# Nanobody substitutions at the surface of a DUF4242 protein

A phenylalanine, preceded by two glycines and followed by a proline, marked the site studied on the target, a bacterial DUF4242 domain-containing protein. All structures and changes in binding came from computation, not experiment.

Target sequence: MPRFIIERNIPQAGDWSDEEADDVTAKSEEVLANLPDVQWQLSYVVDDKLYCVYDAPDAESVNEHARRGGFPADKVSEVRRIIDPTSGGR

Starting nanobody: QWQLVESGGGLVQAGGSLRLSCTASGFTSPPYLTAWYRQTAGNEREWVAFIMIMGFTKYAKSVKGRFTISRDNAKNTVYLQMNSLKPEDTAVYYCATTAKDPGETEDRVYWGQGTPVTVSS

Modelled complex:
């Protein structure tokens, strides 16, 4: 399953209240209900940016989610490999 | 070619109101997020407010309750209604928007030229 990392520049994202974060989550879930091939894994929220992780068949599907939800997609990167502290011990 | 134009700045008495406009043209789709920033001499730009195309808005603490951001999709314009203005609101106001260049698939952030606002006591 292809995995994508989407960077979204959103001012003050790191200062979201719980209610604001819940509203964004609900909008994303609403859009995903009509895109069964797009699976939201998680999003990291930093000061003025989100790093969103999605599994999807292609970048077009990721862009369609962004379009329907009204979310910026400043950079879309396909994950080519995952490494972690255990990778060297294969 | 994209164009992002601010207007509506000027001189106003403390307690007064101004309405700033940020009009976008030349983009292939409506901007997803538009934000207002302001800058005083010798300081970095300070975030003021933003609106996302889906209607989500957020305000800096210093302006919440006095400023309102809104959008007219038909005109591709974002407004900043500034009420109960104070001398400390004096700054050059910039809009910034997240949108695509024609023919591009990823969004980029674009800045306007700025509109000066002066609030006299």
């Amino acid at each position: 399953m292809p995995r994508f990392i989407i960077e979204r520049n959103i001012p003050q994202a790191g200062d979201w209240s719980d209610e604001e974060a819940d509203d964004v989550t609900a909008k994303s879930e609403e859009v995903l209900a009509n895109l069964p091939d797009v699976q939201w894994q998680l999003s990291y929220v930093v000061d003025d940016k989100l790093y969103c992780v999605y599994d999807a068949p292609d970048a077009e599907s990721v862009n369609e989610h962004a379009r329907r939800g009204g979310f910026p997609a400043d950079k879309v990167s396909e994950v080519r490999r995952i490494i972690d502290p255990t990778s060297g011990g294969r | 070619q994209w164009q992002l134009v601010e207007s509506g700045g000027g001189l106003v008495q403390a307690g007064g109101s101004l309405r700033l406009s940020c009009t976008a043209s030349g983009f292939t789709s409506p901007p997803y997020l538009t934000a207002w920033y302001r800058q005083t001499a010798g300081n970095e730009r300070e975030w003021v407010a933003f609106i996302m195309i889906m209607g989500f808005t957020k305000y800096a603490k210093s302006v919440k309750g006095r400023f309102t951001i809104s959008r007219d999709n038909a005109k591709n314009t974002v407004y900043l209604q500034m009420n109960s203005l104070k001398p400390e609101d004096t700054a050059v106001y910039y809009c910034a928007t997240t949108a695509k260049d024609p023919g591009e698939t990823e969004d980029r952030v674009y800045w306007g030229q700025g509109t000066p606002v002066t609030v006299s006591s």

Numbering runs sequentially along each chain, not by an antibody scheme. In the starting model, the binder's CDR1 and CDR2 covered the target loops bearing F71 and I10, while CDR3 lay along target residues P72 to V76. Each candidate was built from and compared with the incumbent, the best design so far.

## The hydrophobic patch and its edges

The first candidate paired L33->I in CDR1 with M52->W in CDR2 and was predicted to be tolerated, leaving the starting design as incumbent. I33 added target P72 to its contacts, and the larger W52 reached target W16, V24 and P72 while hydrogen bonding to the G70 backbone. Binder W47, F50 and F56 lost some packing, which may have offset these gains.

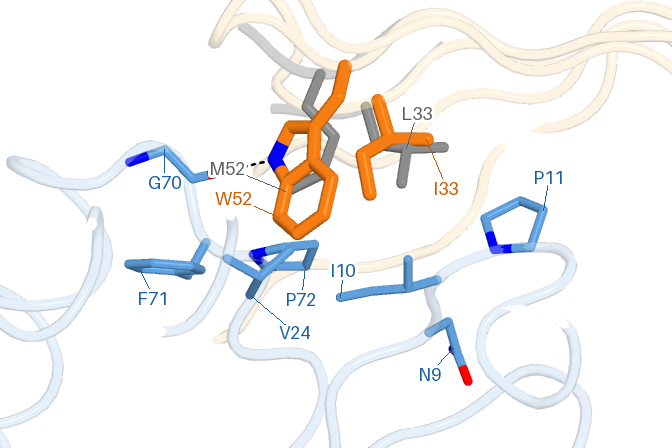
L33->I and M52->W, with old side chains in gray, new ones in orange, and target residues including I10, V24, F71 and P72 in blue. Each close-up shows one of several predicted models, with close polar atoms joined by dashes; the text follows the consensus of the predictions, so the two can differ.

With L33->V and the CDR2 substitution F56->E, the modelled interface deteriorated. No reliable bound arrangement emerged. F56 had rested against target W16, E20 and V24, so glutamate plausibly removed nonpolar packing and brought like charges together, although its effect could not be separated from that of valine.

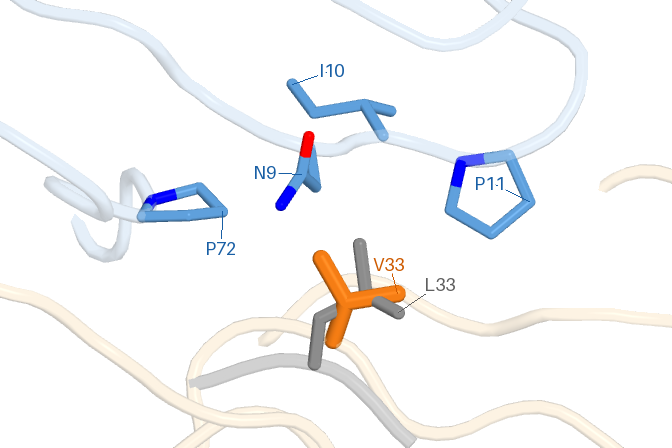
L33->V beside target N9, I10, P11 and P72.

Combining M54->Y in CDR2 with T98->K in CDR3 was predicted to be advantageous, and this candidate became the incumbent. Y54 lay against target K27 and F71, where methionine had met K27 and G69. T98 had simply touched target P72, whereas the longer, positive lysine formed a salt bridge with D74 and a hydrogen bond to the N9 backbone. Either substitution, or both, could have supplied the gain.

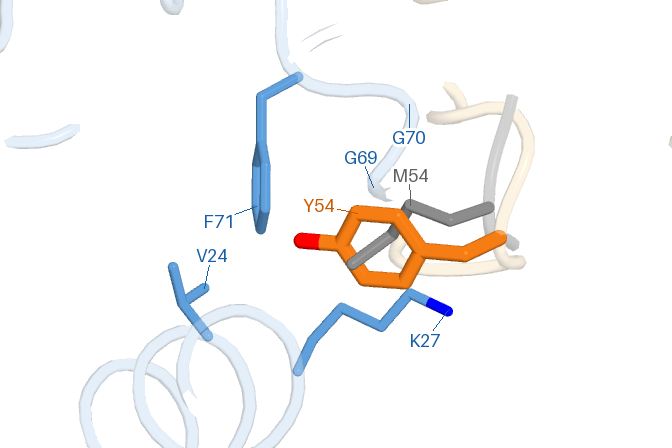
M54->Y among target V24, K27, G69 and F71.

The modelled interface improved greatly with I53->G in CDR2, which was carried forward. Isoleucine had leaned on target G70, while glycine made a backbone-to-backbone hydrogen bond with it. Removing the branched side chain probably let the two main chains approach. Binder Y32 also regained contact with target F71 and P72, and binder L33 reached P72.

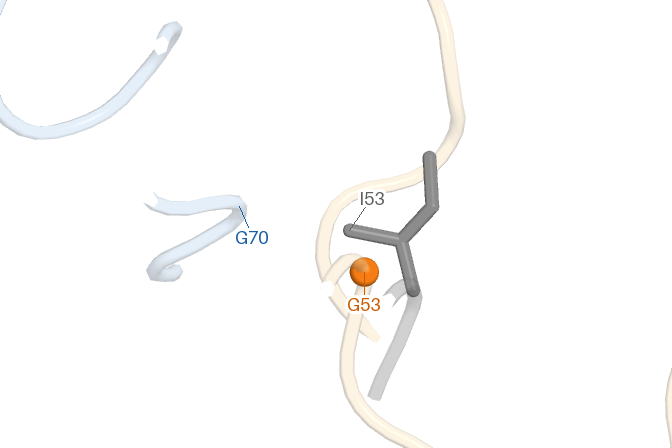
I53->G next to target G70.

L33->R was predicted to be severely damaging. Leucine had sat against target P72, and with arginine the nanobody could not be placed with confidence. A long, charged side chain was presumably a poor match for this largely nonpolar spot.

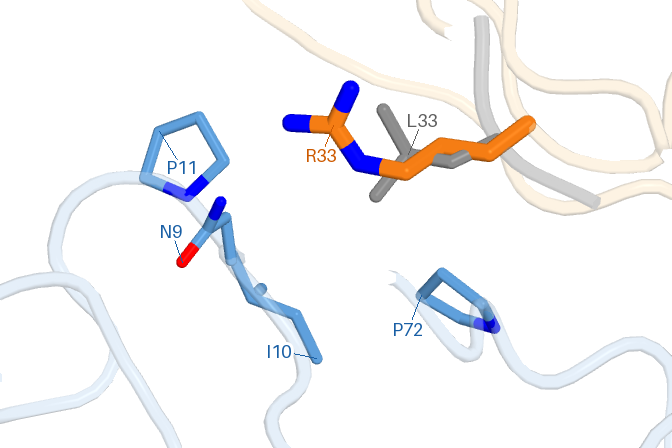
L33->R, laid onto the incumbent's pose, near target N9, I10, P11 and P72.

## The target segment from G70 to V76

Lengthening an acidic CDR3 side chain by D107->E made the modelled interface deteriorate. Aspartate had hydrogen bonded to the backbone of target A73 through both its side chain and its own backbone. Glutamate kept the side-chain bond but lost the one between backbones, and remained near the like charge of target D74. The extra methylene may have pushed the main chains out of alignment.

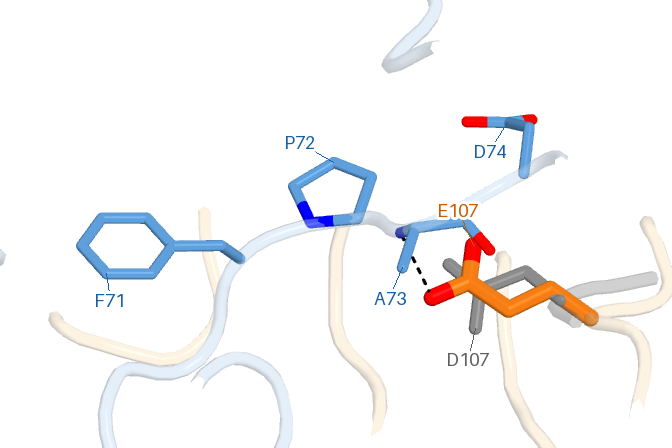
D107->E alongside target P72, A73 and D74.

At the neighbouring position, E106->W was predicted to be highly damaging. Glutamate had run along target D74, K75 and V76 and hydrogen bonded to the V76 backbone. Tryptophan only grazed this strand, probably because its bulky ring fitted poorly and could not replace a carboxylate as a hydrogen-bond acceptor.

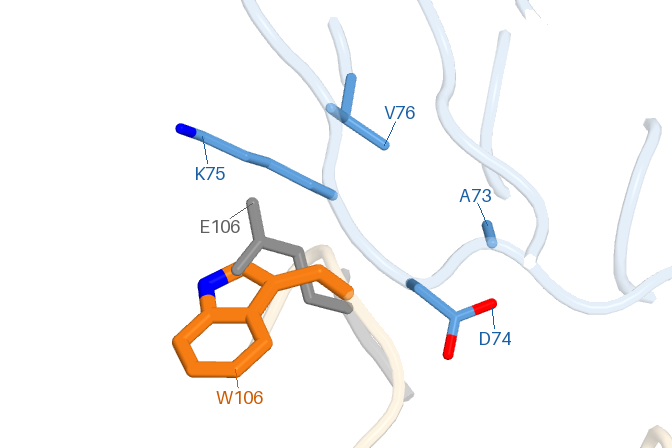
E106->W by target A73, D74, K75 and V76.

K98->R, which preserved the positive charge, was predicted to be damaging. Arginine retained the salt bridge to target D74 but lost lysine's packing against that residue and its hydrogen bond to the target N9 backbone. Charge alone therefore seemed insufficient, with lysine's compact tip better placed to serve both partners.

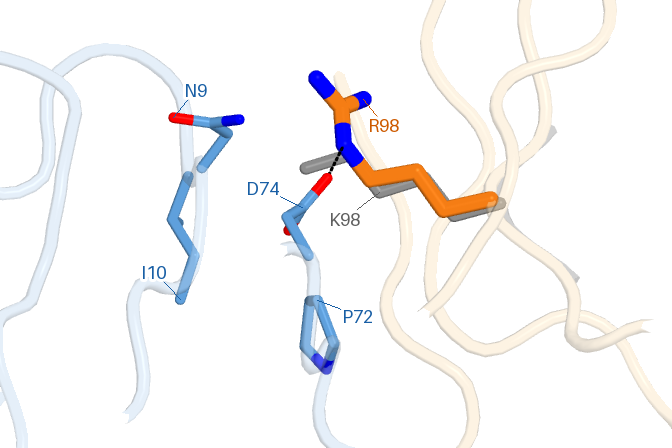
K98->R with target N9, I10, P72 and D74.

The modelled interface also deteriorated with L33->A in CDR1. Alanine made only glancing contact with target P72, on which leucine had rested, and binder M52 lost target F71. New contacts elsewhere, including a hydrogen bond from binder K100 to the target A73 backbone, apparently did not make up for the missing nonpolar bulk.

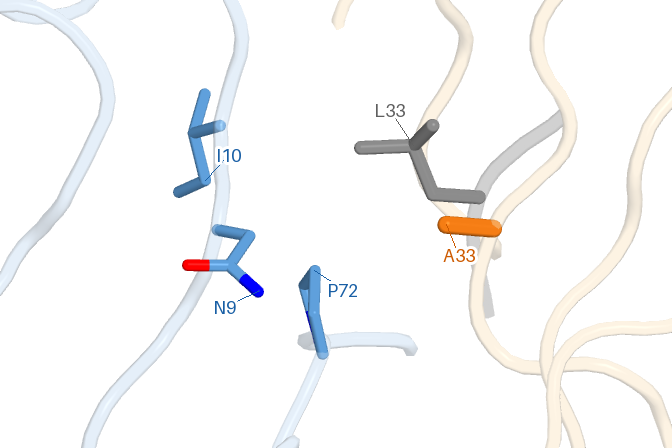
L33->A near target N9, I10 and P72.

A candidate carrying G53->Q in CDR2 and K100->Q in CDR3 showed a sharp deterioration of the modelled interface. Q53 touched target G70 without glycine's backbone hydrogen bond, and binder Y54 lost a hydrogen bond to target D23. Q100 still hydrogen bonded to target N63 and added a bond to R67, but gave up lysine's packing on N63. The earlier benefit of glycine pointed to position 53 as a likely cause, though neither substitution was tested alone.

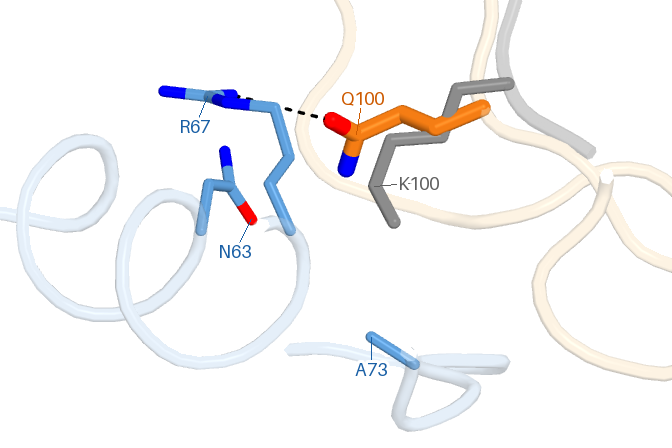
K100->Q beside target N63, R67 and A73.

Together, D101->E and E106->D in CDR3 were predicted to be advantageous, and both entered the incumbent. Position 101 made no lasting contact with the target in either form. The shorter D106 kept the hydrogen bond to the target V76 backbone and the packing on D74 and K75, while the backbone of binder T105 gained a hydrogen bond to target N63. The loop may have settled differently, but the contacts did not establish which substitution helped.

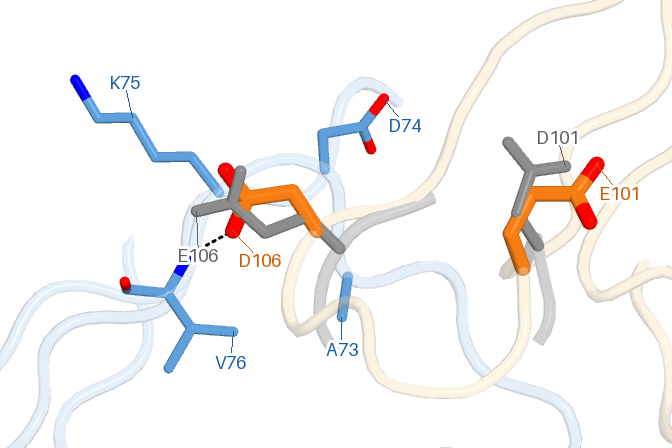
E106->D and D101->E, shown with target A73, D74, K75 and V76.

## The N63 helix and the adjoining loop and strand

With K100->R in CDR3, the modelled interface deteriorated. Both side chains lay against target N63, and binder M52 even recovered its contact with target F71. The contacts did not explain this result.

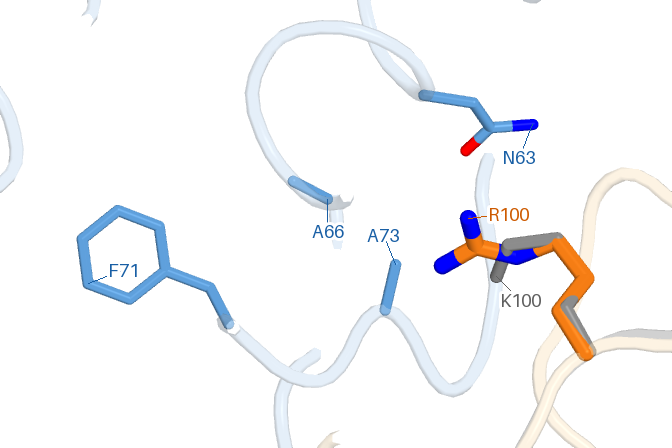
K100->R near target N63, A66, F71 and A73.

Y32->S in CDR1 improved the modelled interface and was retained. Tyrosine had spread across target R67, G70, F71 and P72, whereas serine touched only P72, a contact that binder L33 now lost. The reduced packing offered no direct explanation, although the large ring may have crowded this loop.

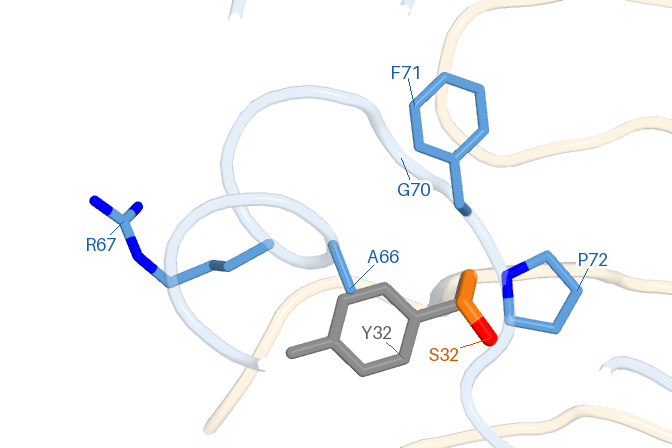
Y32->S against target R67, G70, F71 and P72.

The CDR3 substitution D107->Y was predicted to be damaging. Tyrosine removed the like-charge pairing with target D74 and kept the main-chain hydrogen bond with A73, but lost the side-chain bond to A73 and the packing on P72. Taken with the glutamate result, this suggested that aspartate's value lay in making both kinds of hydrogen bond at once.

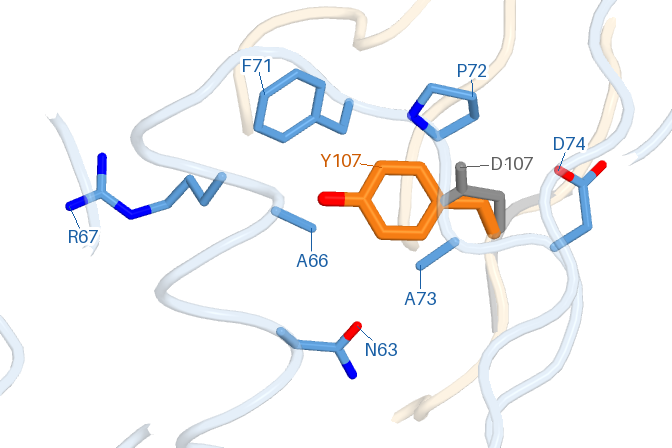
D107->Y among target N63, R67, P72, A73 and D74.

T105->W in CDR3 left the modelled interface about as favorable as before, and the incumbent stood. The backbone hydrogen bond to target N63 persisted, and the ring added contacts with target A59 and V76. There appeared to be room for bulk here, but little to gain from it.

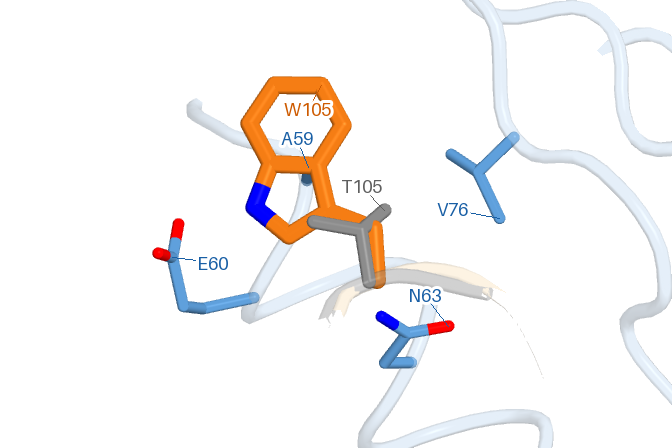
T105->W beside target A59, E60, N63 and V76.

Pairing K98->I with T105->L was predicted to be strongly damaging. Isoleucine touched target N9 and P72 but could form neither lysine's salt bridge to D74 nor its hydrogen bond to N9. L105 merely brushed target N63, without the earlier backbone bond, and binder D106 lost its hydrogen bond to target V76. The loss of these polar links probably accounted for the result, though the share of each substitution remained unresolved.

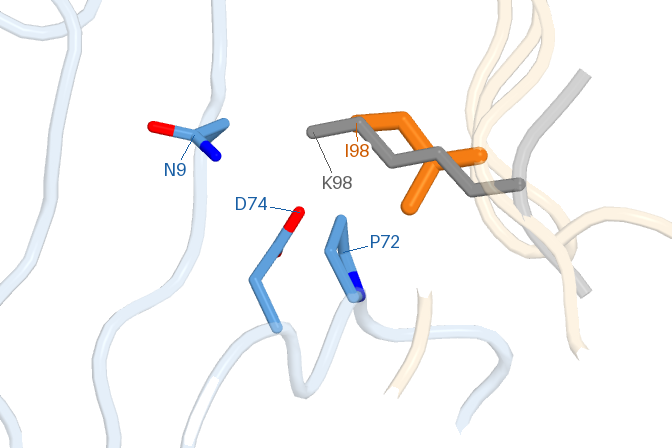
K98->I with target N9, P72 and D74.

## The whole interface

The best design carried Y32->S, I53->G, M54->Y, T98->K, D101->E and E106->D. Its interface was modelled with confidence and was predicted to be far better than that of the starting nanobody.

Final sequence: QWQLVESGGGLVQAGGSLRLSCTASGFTSPPSLTAWYRQTAGNEREWVAFIMGYGFTKYAKSVKGRFTISRDNAKNTVYLQMNSLKPEDTAVYYCATKAKEPGETDDRVYWGQGTPVTVSS

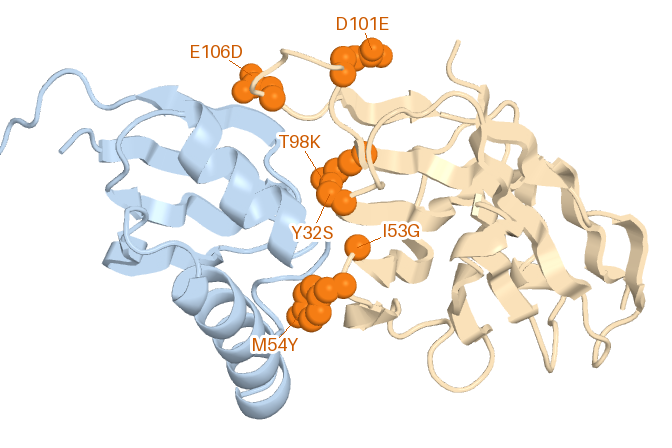
The final complex, with the target in pale blue, the binder in pale orange, and side chains that differ from the start as orange spheres.

The predictions favored a binder that combined nonpolar packing with closely fitted hydrogen bonds to the target backbone. Binder W47, F50 and M52 covered target I10 to Q12, and binder F56 lay on target W16 and V24, beside a salt bridge from binder K58 to target E20. Binder Y54 packed against target K27 and F71 and hydrogen bonded to D23. None of these binder positions was varied alone.

The clearest predicted preferences were for glycine at 53 against target G70, lysine at 98 to link target N9 and D74, and aspartate at 107 to engage target A73. An acidic residue suited position 106, facing the target V76 backbone. Serine was favored over tyrosine at 32, lysine over arginine at 100, and a leucine-sized nonpolar residue at 33.

The models disfavored arginine or alanine at 33, bulky residues at 53, and the aromatic replacements tried at 106 and 107. Even charge-preserving substitutions at 98, 100 and 107 were predicted to be damaging, and added contact alone did not reliably improve predicted binding.